# Swap by Swap Across a Nanobody's Interface with a VOC Domain-Containing Protein

The target is a VOC domain-containing protein, and the binder is a nanobody.

Target sequence: MILGVDHVQITIPKGAEEEGKSFYCDILGLKEVEKPDSLKGRGGFWLEAGSLQVHVGTEEGFDRLSTKAHVAYQVEDISFWRDRLSENKIEIFDSVPIPGFERFEFRDPFGNRVEMIQEIK

Starting nanobody, numbered straight along the chain: EVQLVESGGGLVQPGGSLRLSCAASGFDLSKSFMSWVRQAPGKGLEWVSYILAYFGITNYADSVKGRFTISRDNSKNTLYLQMNSLRAEDTASYYCARPNPFDGDIYVWGQGTLVTVSS

Predicted structure:
Amino acid sequence: MILGVDHVQITIPKGAEEEGKSFYCDILGLKEVEKPDSLKGRGGFWLEAGSLQVHVGTEEGFDRLSTKAHVAYQVEDISFWRDRLSENKIEIFDSVPIPGFERFEFRDPFGNRVEMIQEIK
Amino acid sequence: EVQLVESGGGLVQPGGSLRLSCAASGFDLSKSFMSWVRQAPGKGLEWVSYILAYFGITNYADSVKGRFTISRDNSKNTLYLQMNSLRAEDTASYYCARPNPFDGDIYVWGQGTLVTVSS
């Protein structure tokens, strides 16, 4: 039986770890977690997102704009995130509606597609 | 209102250089996904280069890689395309563009600037 998702992986350019933490930790508020010693030499960093992790690896030669693949972050207050992203001058785009939800999308500084979503009860 | 105004086109010999400028108004260029596209006479649009928001990560079409450089000056809210080692096939109208980063539809265009590479 599959029990759930343990982690997701995204990538950024090699050497962009400080920029990545500036966005994902400082602006998005995700907490960095320590990588196992066996993996510390590979670059990148790991984040905690609720009950699962986001693993940020490094990758060159990839056009991140060429794919629809993305992470959708479940948020408690989507209006707060609209304001915070706007304050940091991140352009956001409304997505095709899903009944019962509010959501929007943006590109992170590296071109990764990102969604924020909140269930409306 | 959002506007983009290109300049710097002209006639140049093969092997020459030109620098195109795109003055942006009505938005913060440093926080926007920006691109250059071109259209040769009688041809469709060809993507040339893009620059991402924030850290300014760039990419180029294979046909211009190593010869063209996209950049921006945030203090002037201006986008640039430095074109070196120009060839006859680079002859086109060049447009500064603000595309939708999810489907590539362009929702803000400049008027274009003509570059002619000819002996």

All structures here are modelled, and whether a swap strengthens, weakens or leaves binding unchanged is judged by computation, not by measurement.

## The three binding loops: CDR1, CDR2 and CDR3

Q: The first mutant joins two swaps, K31R + N100V. Lys31 sits in the binder's CDR1, and R keeps its positive charge on a bulkier head. Asn100 sits in CDR3, where V replaces a polar side chain with a nonpolar one. How does the pair compare with the baseline, which is the starting design?

A: The pair is computed to be unfavorable, so the baseline stays as it is. The model cannot place either version on the target with confidence, so no contacts are available to explain the result. Since the swaps arrive together, neither can be blamed alone.

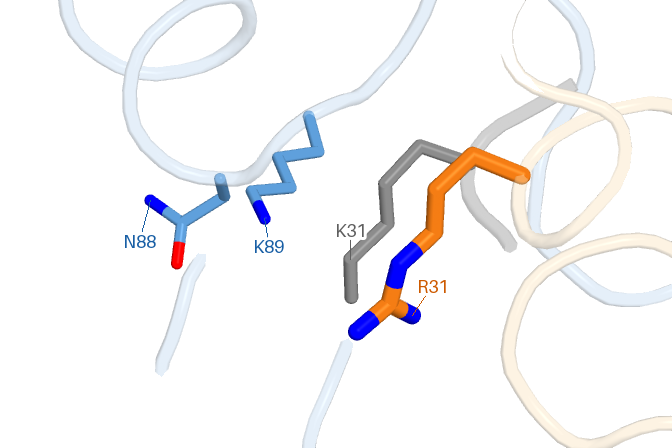
Close-up of K31R near the target's Asn88 and Lys89, with the old side chain gray, the new one orange and the target's residues blue. Only one of the repeated predictions is pictured each time, with dashes for its possible hydrogen bonds; only those that persist from model to model count as bonds in the text.

Q: Next comes a single swap in CDR2, A53L. Alanine carries only a methyl group, while leucine is larger and more hydrophobic. Does the extra bulk help?

A: The calculation disfavors A53L, and Ala53 remains in the baseline. Leucine may simply need more room than this position offers, but that is a guess from size alone, because the binder still has no reliable placement before or after the swap.

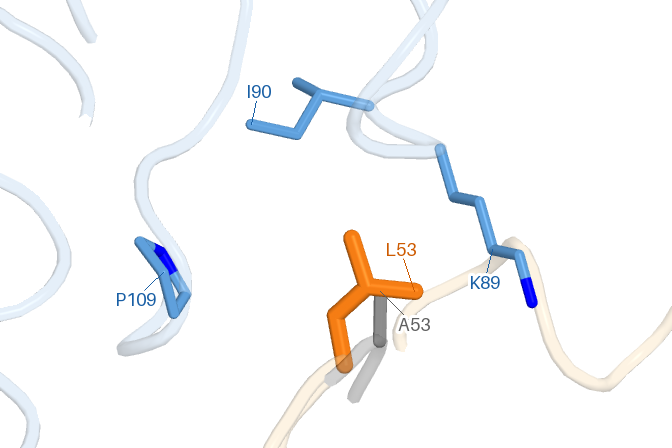
Close-up of A53L, with the target's Lys89, Ile90 and Pro109 drawn.

Q: Two CDR3 positions change in the following mutant, R98N + Y107F. The first swap trades a positive charge for a neutral polar group. The second keeps an aromatic ring but removes its hydroxyl. What happens when both are made?

A: Together they are computed to be unfavorable, and the baseline is unchanged. Both swaps remove polar or charged character, which may matter, yet without a trustworthy pose nobody can say which target residues would notice.

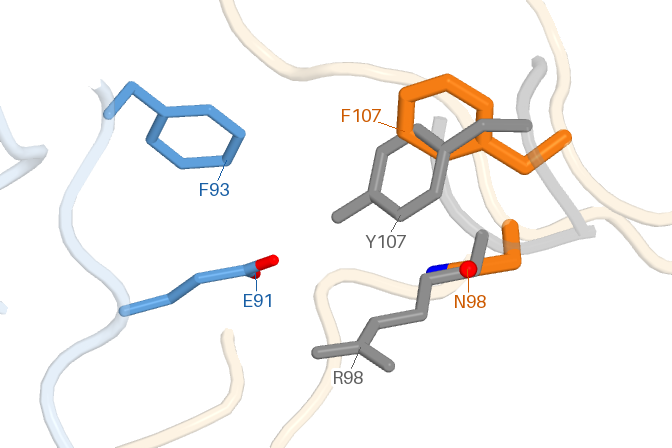
Close-up of Y107F and R98N, with the target's Glu91 and Phe93 drawn.

## CDR2, from position 50 to position 59

Q: I57L is about as gentle as a swap can be. Isoleucine and leucine have the same size and the same hydrophobic character, and differ only in where the side chain branches. Is this position sensitive to that?

A: It appears to be, since I57L is disfavored by the calculation and Ile57 is kept. With size and polarity matched, side-chain shape is the likeliest reason. The pose is too uncertain to show what that shape would fit against.

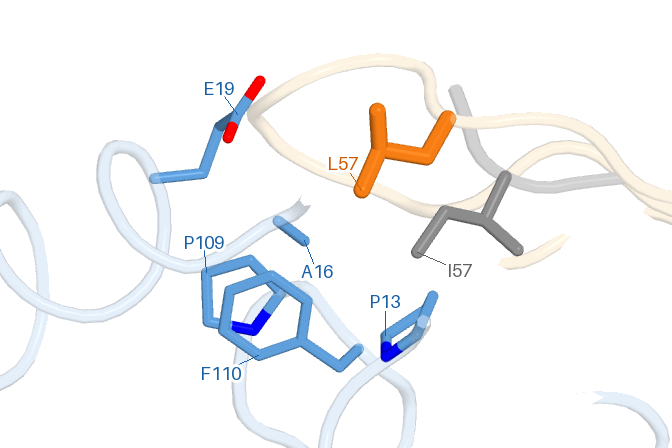
Close-up of I57L, with the target's Pro13, Ala16, Glu19, Pro109 and Phe110 drawn.

Q: Y54G is far more drastic. It removes a whole aromatic side chain from CDR2 and leaves only backbone. Can the loop do without it?

A: This mutant is computed to be unfavorable, and Tyr54 stays. Glycine has no side chain with which to cover a protein surface, so the loss of bulk is a reasonable suspect. No dependable contacts exist on either side of the swap to test the idea.

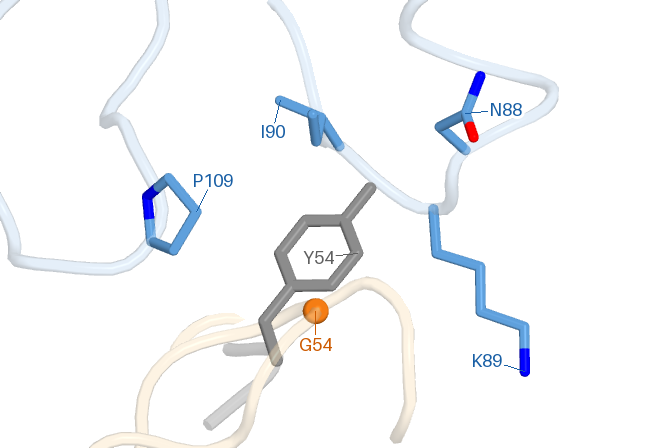
Close-up of Y54G, with the target's Asn88, Lys89, Ile90 and Pro109 drawn.

Q: F55Y + Y107S touches two loops. In CDR2, phenylalanine gains a hydroxyl and becomes tyrosine. In CDR3, tyrosine shrinks to serine, losing its ring. Where does the pair land against the baseline?

A: The pair is disfavored by the calculation, so Phe55 and Tyr107 both remain. Losing the ring at position 107 is the larger chemical change, but this mutant cannot separate the two effects, and the uncertain pose offers no help.

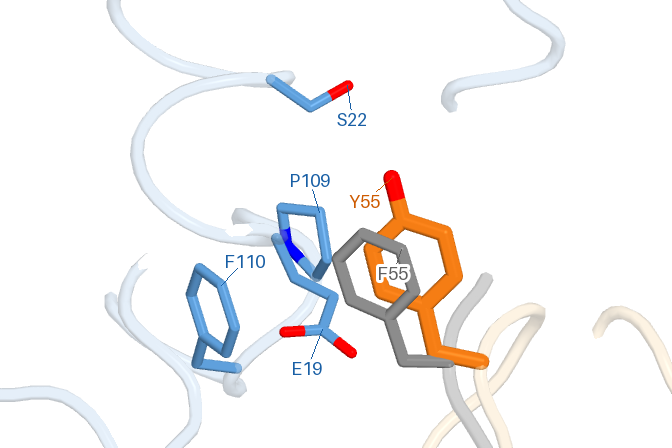
Close-up of F55Y, with the target's Glu19, Ser22, Pro109 and Phe110 drawn.

Q: Y50L + N59K works at both ends of CDR2. Leucine at position 50 gives up tyrosine's ring and hydroxyl, while lysine at position 59 brings in a long, positively charged chain. Do these suit the target?

A: The calculation again comes down against the mutant, and the baseline holds. Leucine cannot hydrogen-bond through its side chain as tyrosine can, which is one possible cost. The model still settles on no clear arrangement, so this is chemistry in general, not a reading of the interface.

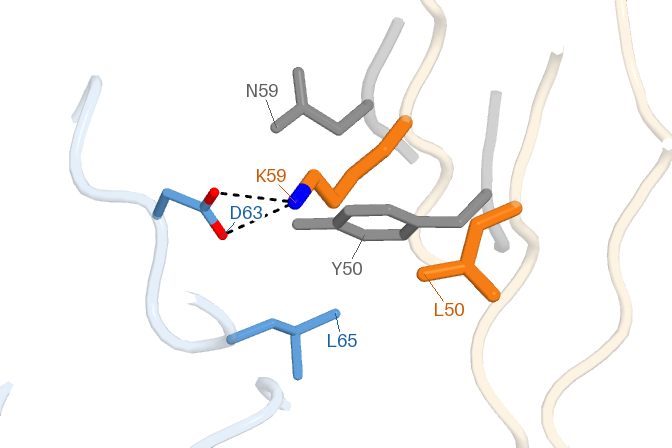
Close-up of Y50L and N59K, with the target's Asp63 and Leu65 drawn.

## Where CDR1 and CDR2 meet the target

Q: K31I + Y54M returns to two positions already visited. In CDR1, isoleucine replaces a charged lysine. In CDR2, a flexible methionine replaces tyrosine. Does this combination behave differently?

A: It is computed to be favorable by a wide margin, and it becomes the new baseline, now carrying Ile31 and Met54. A confident pose also appears. In it, Ile31 lies against the target's Lys89, and Met54 nestles among the target's Phe23, Ile27, Ile90 and Pro109. The likely reason is that nonpolar side chains suit this largely hydrophobic patch. The two swaps were made together, so their shares of the gain are unknown.

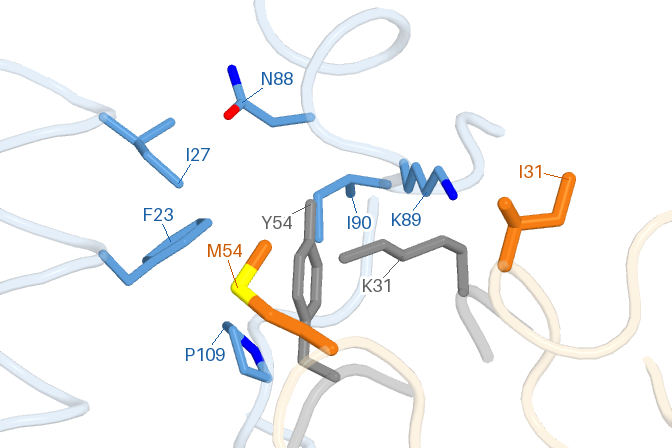
Close-up of Y54M and K31I, with the target's Phe23, Ile27, Asn88, Lys89, Ile90 and Pro109 drawn.

Q: Now Y50I + M54N, both in CDR2. One swap replaces an aromatic, hydroxyl-bearing side chain with an aliphatic one. The other replaces a hydrophobic side chain with a short polar one. How much does the baseline depend on what is there?

A: A great deal, it seems: the mutant is strongly disfavored by the calculation, and Tyr50 and Met54 are kept. In the baseline, Tyr50 hydrogen-bonds to the target's Asp63 and rests on Leu65, while Met54 fills its hydrophobic patch. After the swaps, the confident pose is gone. Isoleucine cannot replace the hydrogen bond and asparagine is a poor match for greasy neighbors, so the pair plausibly loses on both counts, though neither swap is tested alone.

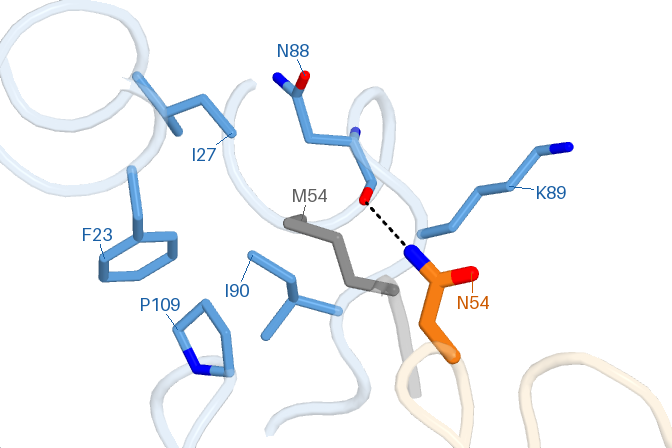
Close-up of M54N, with the target's Phe23, Ile27, Asn88, Lys89, Ile90 and Pro109 drawn.

Q: N59V is a single swap near the end of CDR2, from a polar side chain to a compact hydrophobic one of similar size. What does it do?

A: N59V is favored by the calculation, and Val59 joins the baseline. The local change is small: Asn59 only grazes the target's Asp63, and Val59 makes light contact with Pro13, Phe62 and Arg64. The whole pose shifts, however. The binder's Ser32 gains a hydrogen bond to the target's Glu91, and Phe33 now lies against Phe93 and Arg107. In exchange, Asp28 loses a salt bridge with Lys89, Tyr50 its hydrogen bond to Asp63, and Met54 its contact with Phe23. The benefit may come more from this resettling than from valine's own faint contacts.

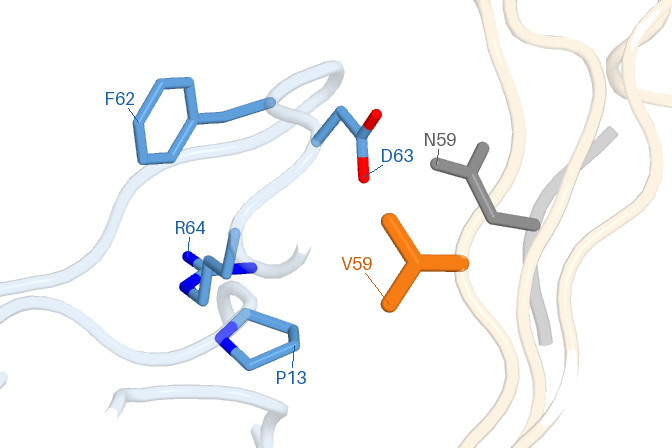
Close-up of N59V, with the target's Pro13, Phe62, Asp63 and Arg64 drawn.

## CDR3 position 102 and its neighbors

Q: F102R puts a long, positively charged side chain in CDR3 where an aromatic one stood. The target has acidic residues nearby. Is that enough?

A: No, F102R is computed to be strongly unfavorable, and Phe102 stays. The contacts do not explain why. Phe102 has only a slight touch on the target's Asp94, whereas Arg102 lies against Phe93, its side chain hydrogen-bonds to the backbone of Asp94, and its own backbone hydrogen-bonds to Arg113. Elsewhere, Ser32 loses its hydrogen bond to Glu91 and Phe33 leaves Phe93 for Pro109 and Gly111. A richer set of contacts at one position does not guarantee a better prediction.

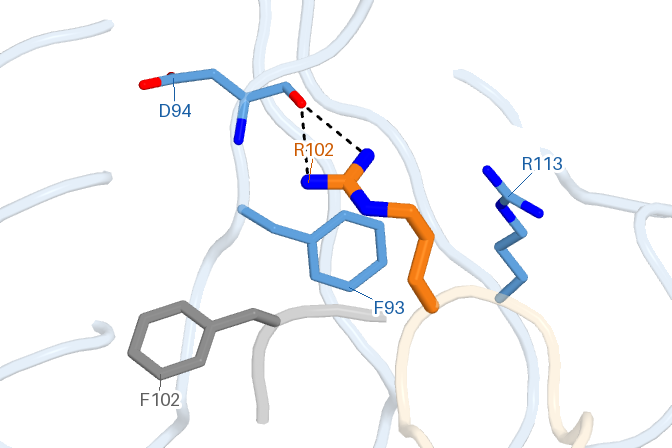
Close-up of F102R, the old binder laid onto the new pose, with the target's Phe93, Asp94 and Arg113 drawn.

Q: S32K also adds a positive charge, this time in CDR1, in place of a small polar side chain. Does the charge pay off here?

A: The calculation disfavors S32K heavily, so Ser32 remains. Ser32 hydrogen-bonds to the target's Glu91, and Lys32 upgrades this to a salt bridge with added packing. Yet Ile31 loses Lys89, Phe33 loses Phe93, and Tyr50 loses a hydrogen bond to Arg64. Lysine's greater size may disturb its neighbors more than its charge repays.

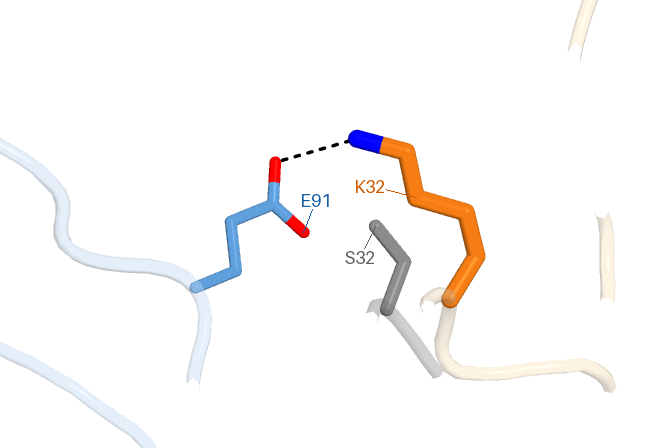
Close-up of S32K, with the target's Glu91 drawn.

Q: L52S + F102R brings arginine back to position 102, now with a swap in CDR2 that turns a hydrophobic leucine into a small, polar serine. Does the partner change the answer?

A: It does. The double mutant is computed to be favorable, and the baseline now carries Ser52 and Arg102. Leu52 packs against the target's Pro109, Phe110 and Gly111, while Ser52 instead hydrogen-bonds through its side chain to the backbone of Pro109. Arg102 makes the same contacts as it does alone. The pose shifts, and Phe33 settles on Pro109 and Gly111 while Ile57 reaches Pro13. Since F102R fails by itself, the result depends on the serine, perhaps because its smaller side chain leaves room for the new arrangement. L52S without Arg102 is untested.

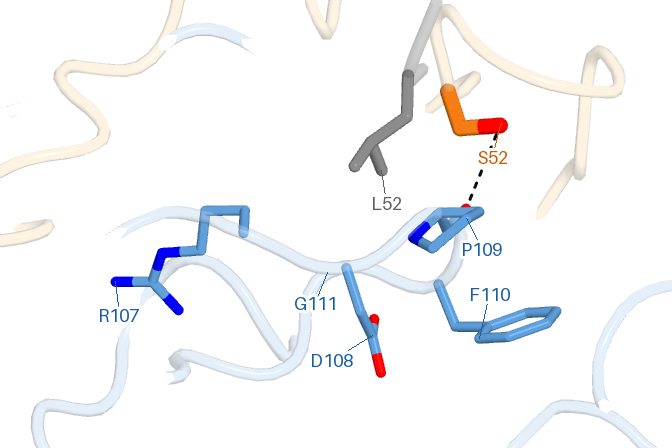
Close-up of L52S, with the target's Arg107, Asp108, Pro109, Phe110 and Gly111 drawn.

## CDR2 beside CDR3 position 101

Q: M54W + P101Q enlarges a CDR2 side chain into a broad aromatic one and replaces a rigid CDR3 proline with a polar glutamine. Is there more to gain at either place?

A: Not with this pair, which is disfavored by the calculation, so Met54 and Pro101 stay. Met54 packs on the target's Ile27, Asn88, Ile90 and Pro109. Trp54 keeps the last two, adds Lys89 and a side-chain hydrogen bond to that residue's backbone, but drops Ile27 and Asn88. Gln101 retains Pro101's contact with Phe93 and its backbone hydrogen bond to Arg107, and gains a hydrogen bond to Glu91. Tryptophan's bulk may fit the patch less well, but the partner swap leaves this open.

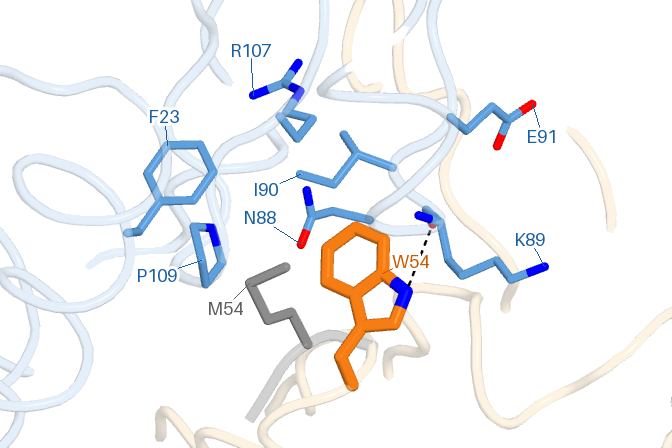
Close-up of M54W, with the target's Phe23, Asn88, Lys89, Ile90, Glu91, Arg107 and Pro109 drawn.

Q: I57F + P101R places a flat aromatic ring in CDR2 and a positive charge in CDR3. Can the two improve on the baseline?

A: The mutant is computed to be unfavorable, and Ile57 and Pro101 are retained. Phe57 trades the target's Pro13 for Ala16 while keeping Glu19 and Phe110. Arg101 forms a salt bridge with Glu91 and still touches Phe93, but the backbone hydrogen bond to Arg107 disappears. Met54 also loses Ile27 and Asn88. That lost support may outweigh the new charge pairing, though the two swaps cannot be told apart.

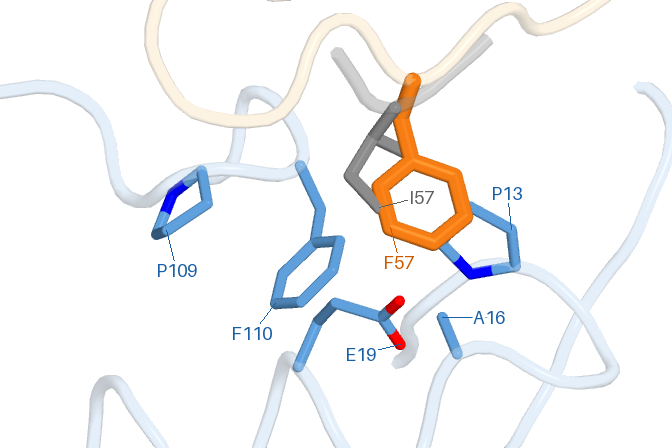
Close-up of I57F, with the target's Pro13, Ala16, Glu19, Pro109 and Phe110 drawn.

Q: Y50W + P101L keeps an aromatic side chain at position 50, but a larger one, and exchanges proline for a flexible hydrophobic leucine at 101. Is aromatic character enough at position 50?

A: This mutant, too, is disfavored by the calculation, leaving the baseline intact. Tyr50 packs on the target's Asp63 and Leu65 and hydrogen-bonds to Arg64 and to the backbone of Phe110. Trp50 has a single hydrogen bond, to Asp63, and packs on Leu65, Phe110 and Gly111. Leu101 keeps Pro101's contacts and adds Glu91 and Arg107. Fewer hydrogen bonds at position 50 may be part of the cost, with leucine's share unknown.

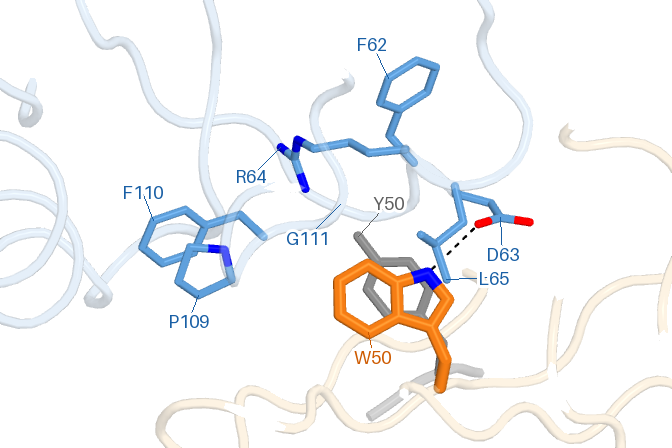
Close-up of Y50W, with the target's Phe62, Asp63, Arg64, Leu65, Pro109, Phe110 and Gly111 drawn.

Q: F55W is a lone CDR2 swap from one aromatic side chain to a larger one. Does the wider surface count for anything?

A: F55W is computed to be neutral, about level with the baseline, so Phe55 stays. Phe55 packs on the target's Glu19 and Pro109, and Trp55 adds Ser22, Phe23 and Ile27. Meanwhile Phe33 loses Pro109 and Met54 loses Ile27, so the gains and losses may roughly cancel.

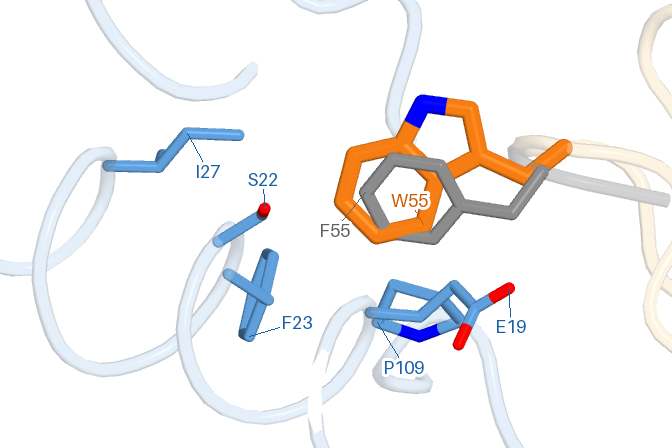
Close-up of F55W, with the target's Glu19, Ser22, Phe23, Ile27 and Pro109 drawn.

The best design overall is therefore the mutant that gained L52S + F102R, on top of K31I, Y54M and N59V. It is computed to be far more favorable than the starting nanobody, with a confident predicted interface.

Final nanobody sequence: EVQLVESGGGLVQPGGSLRLSCAASGFDLSISFMSWVRQAPGKGLEWVSYISAMFGITVYADSVKGRFTISRDNSKNTLYLQMNSLRAEDTASYYCARPNPRDGDIYVWGQGTLVTVSS

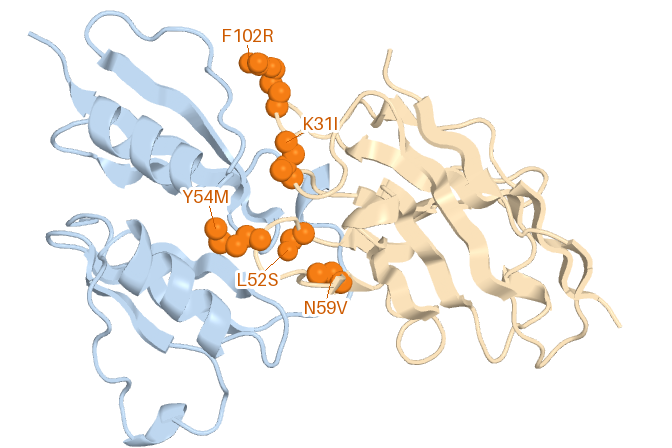
The whole final complex, with the target pale blue, the binder pale orange and the side chains that differ from the start shown as orange spheres.

## What this target wants from a binder

The predictions favor a hydrophobic core framed by a few well-placed polar contacts. In CDR1, the binder's Phe33 spans the target's Leu65, Arg107, Pro109 and Gly111. In CDR2, position 54 wants a flexible, nonpolar side chain such as methionine: glycine is disfavored alone, and asparagine and tryptophan are disfavored in pairs. Position 57 favors isoleucine over leucine and, with less certainty, over phenylalanine. Position 55 accepts phenylalanine or tryptophan equally well.

Position 50 seems to want tyrosine, which offers both a ring and hydrogen bonds. Leucine, isoleucine and tryptophan all do worse there, though always alongside another swap. Proline at 101 likewise outlasts glutamine, arginine and leucine, each tested with a partner. Arginine at 102 is favored only with serine at 52, so those two positions are best designed together.

Charge deserves caution. Both lysine at 32 and arginine at 101 gain a salt bridge with the target's Glu91, and neither mutant is favored, although the second includes another swap. The predictions favor keeping the neighboring contacts intact over winning one new charged pair.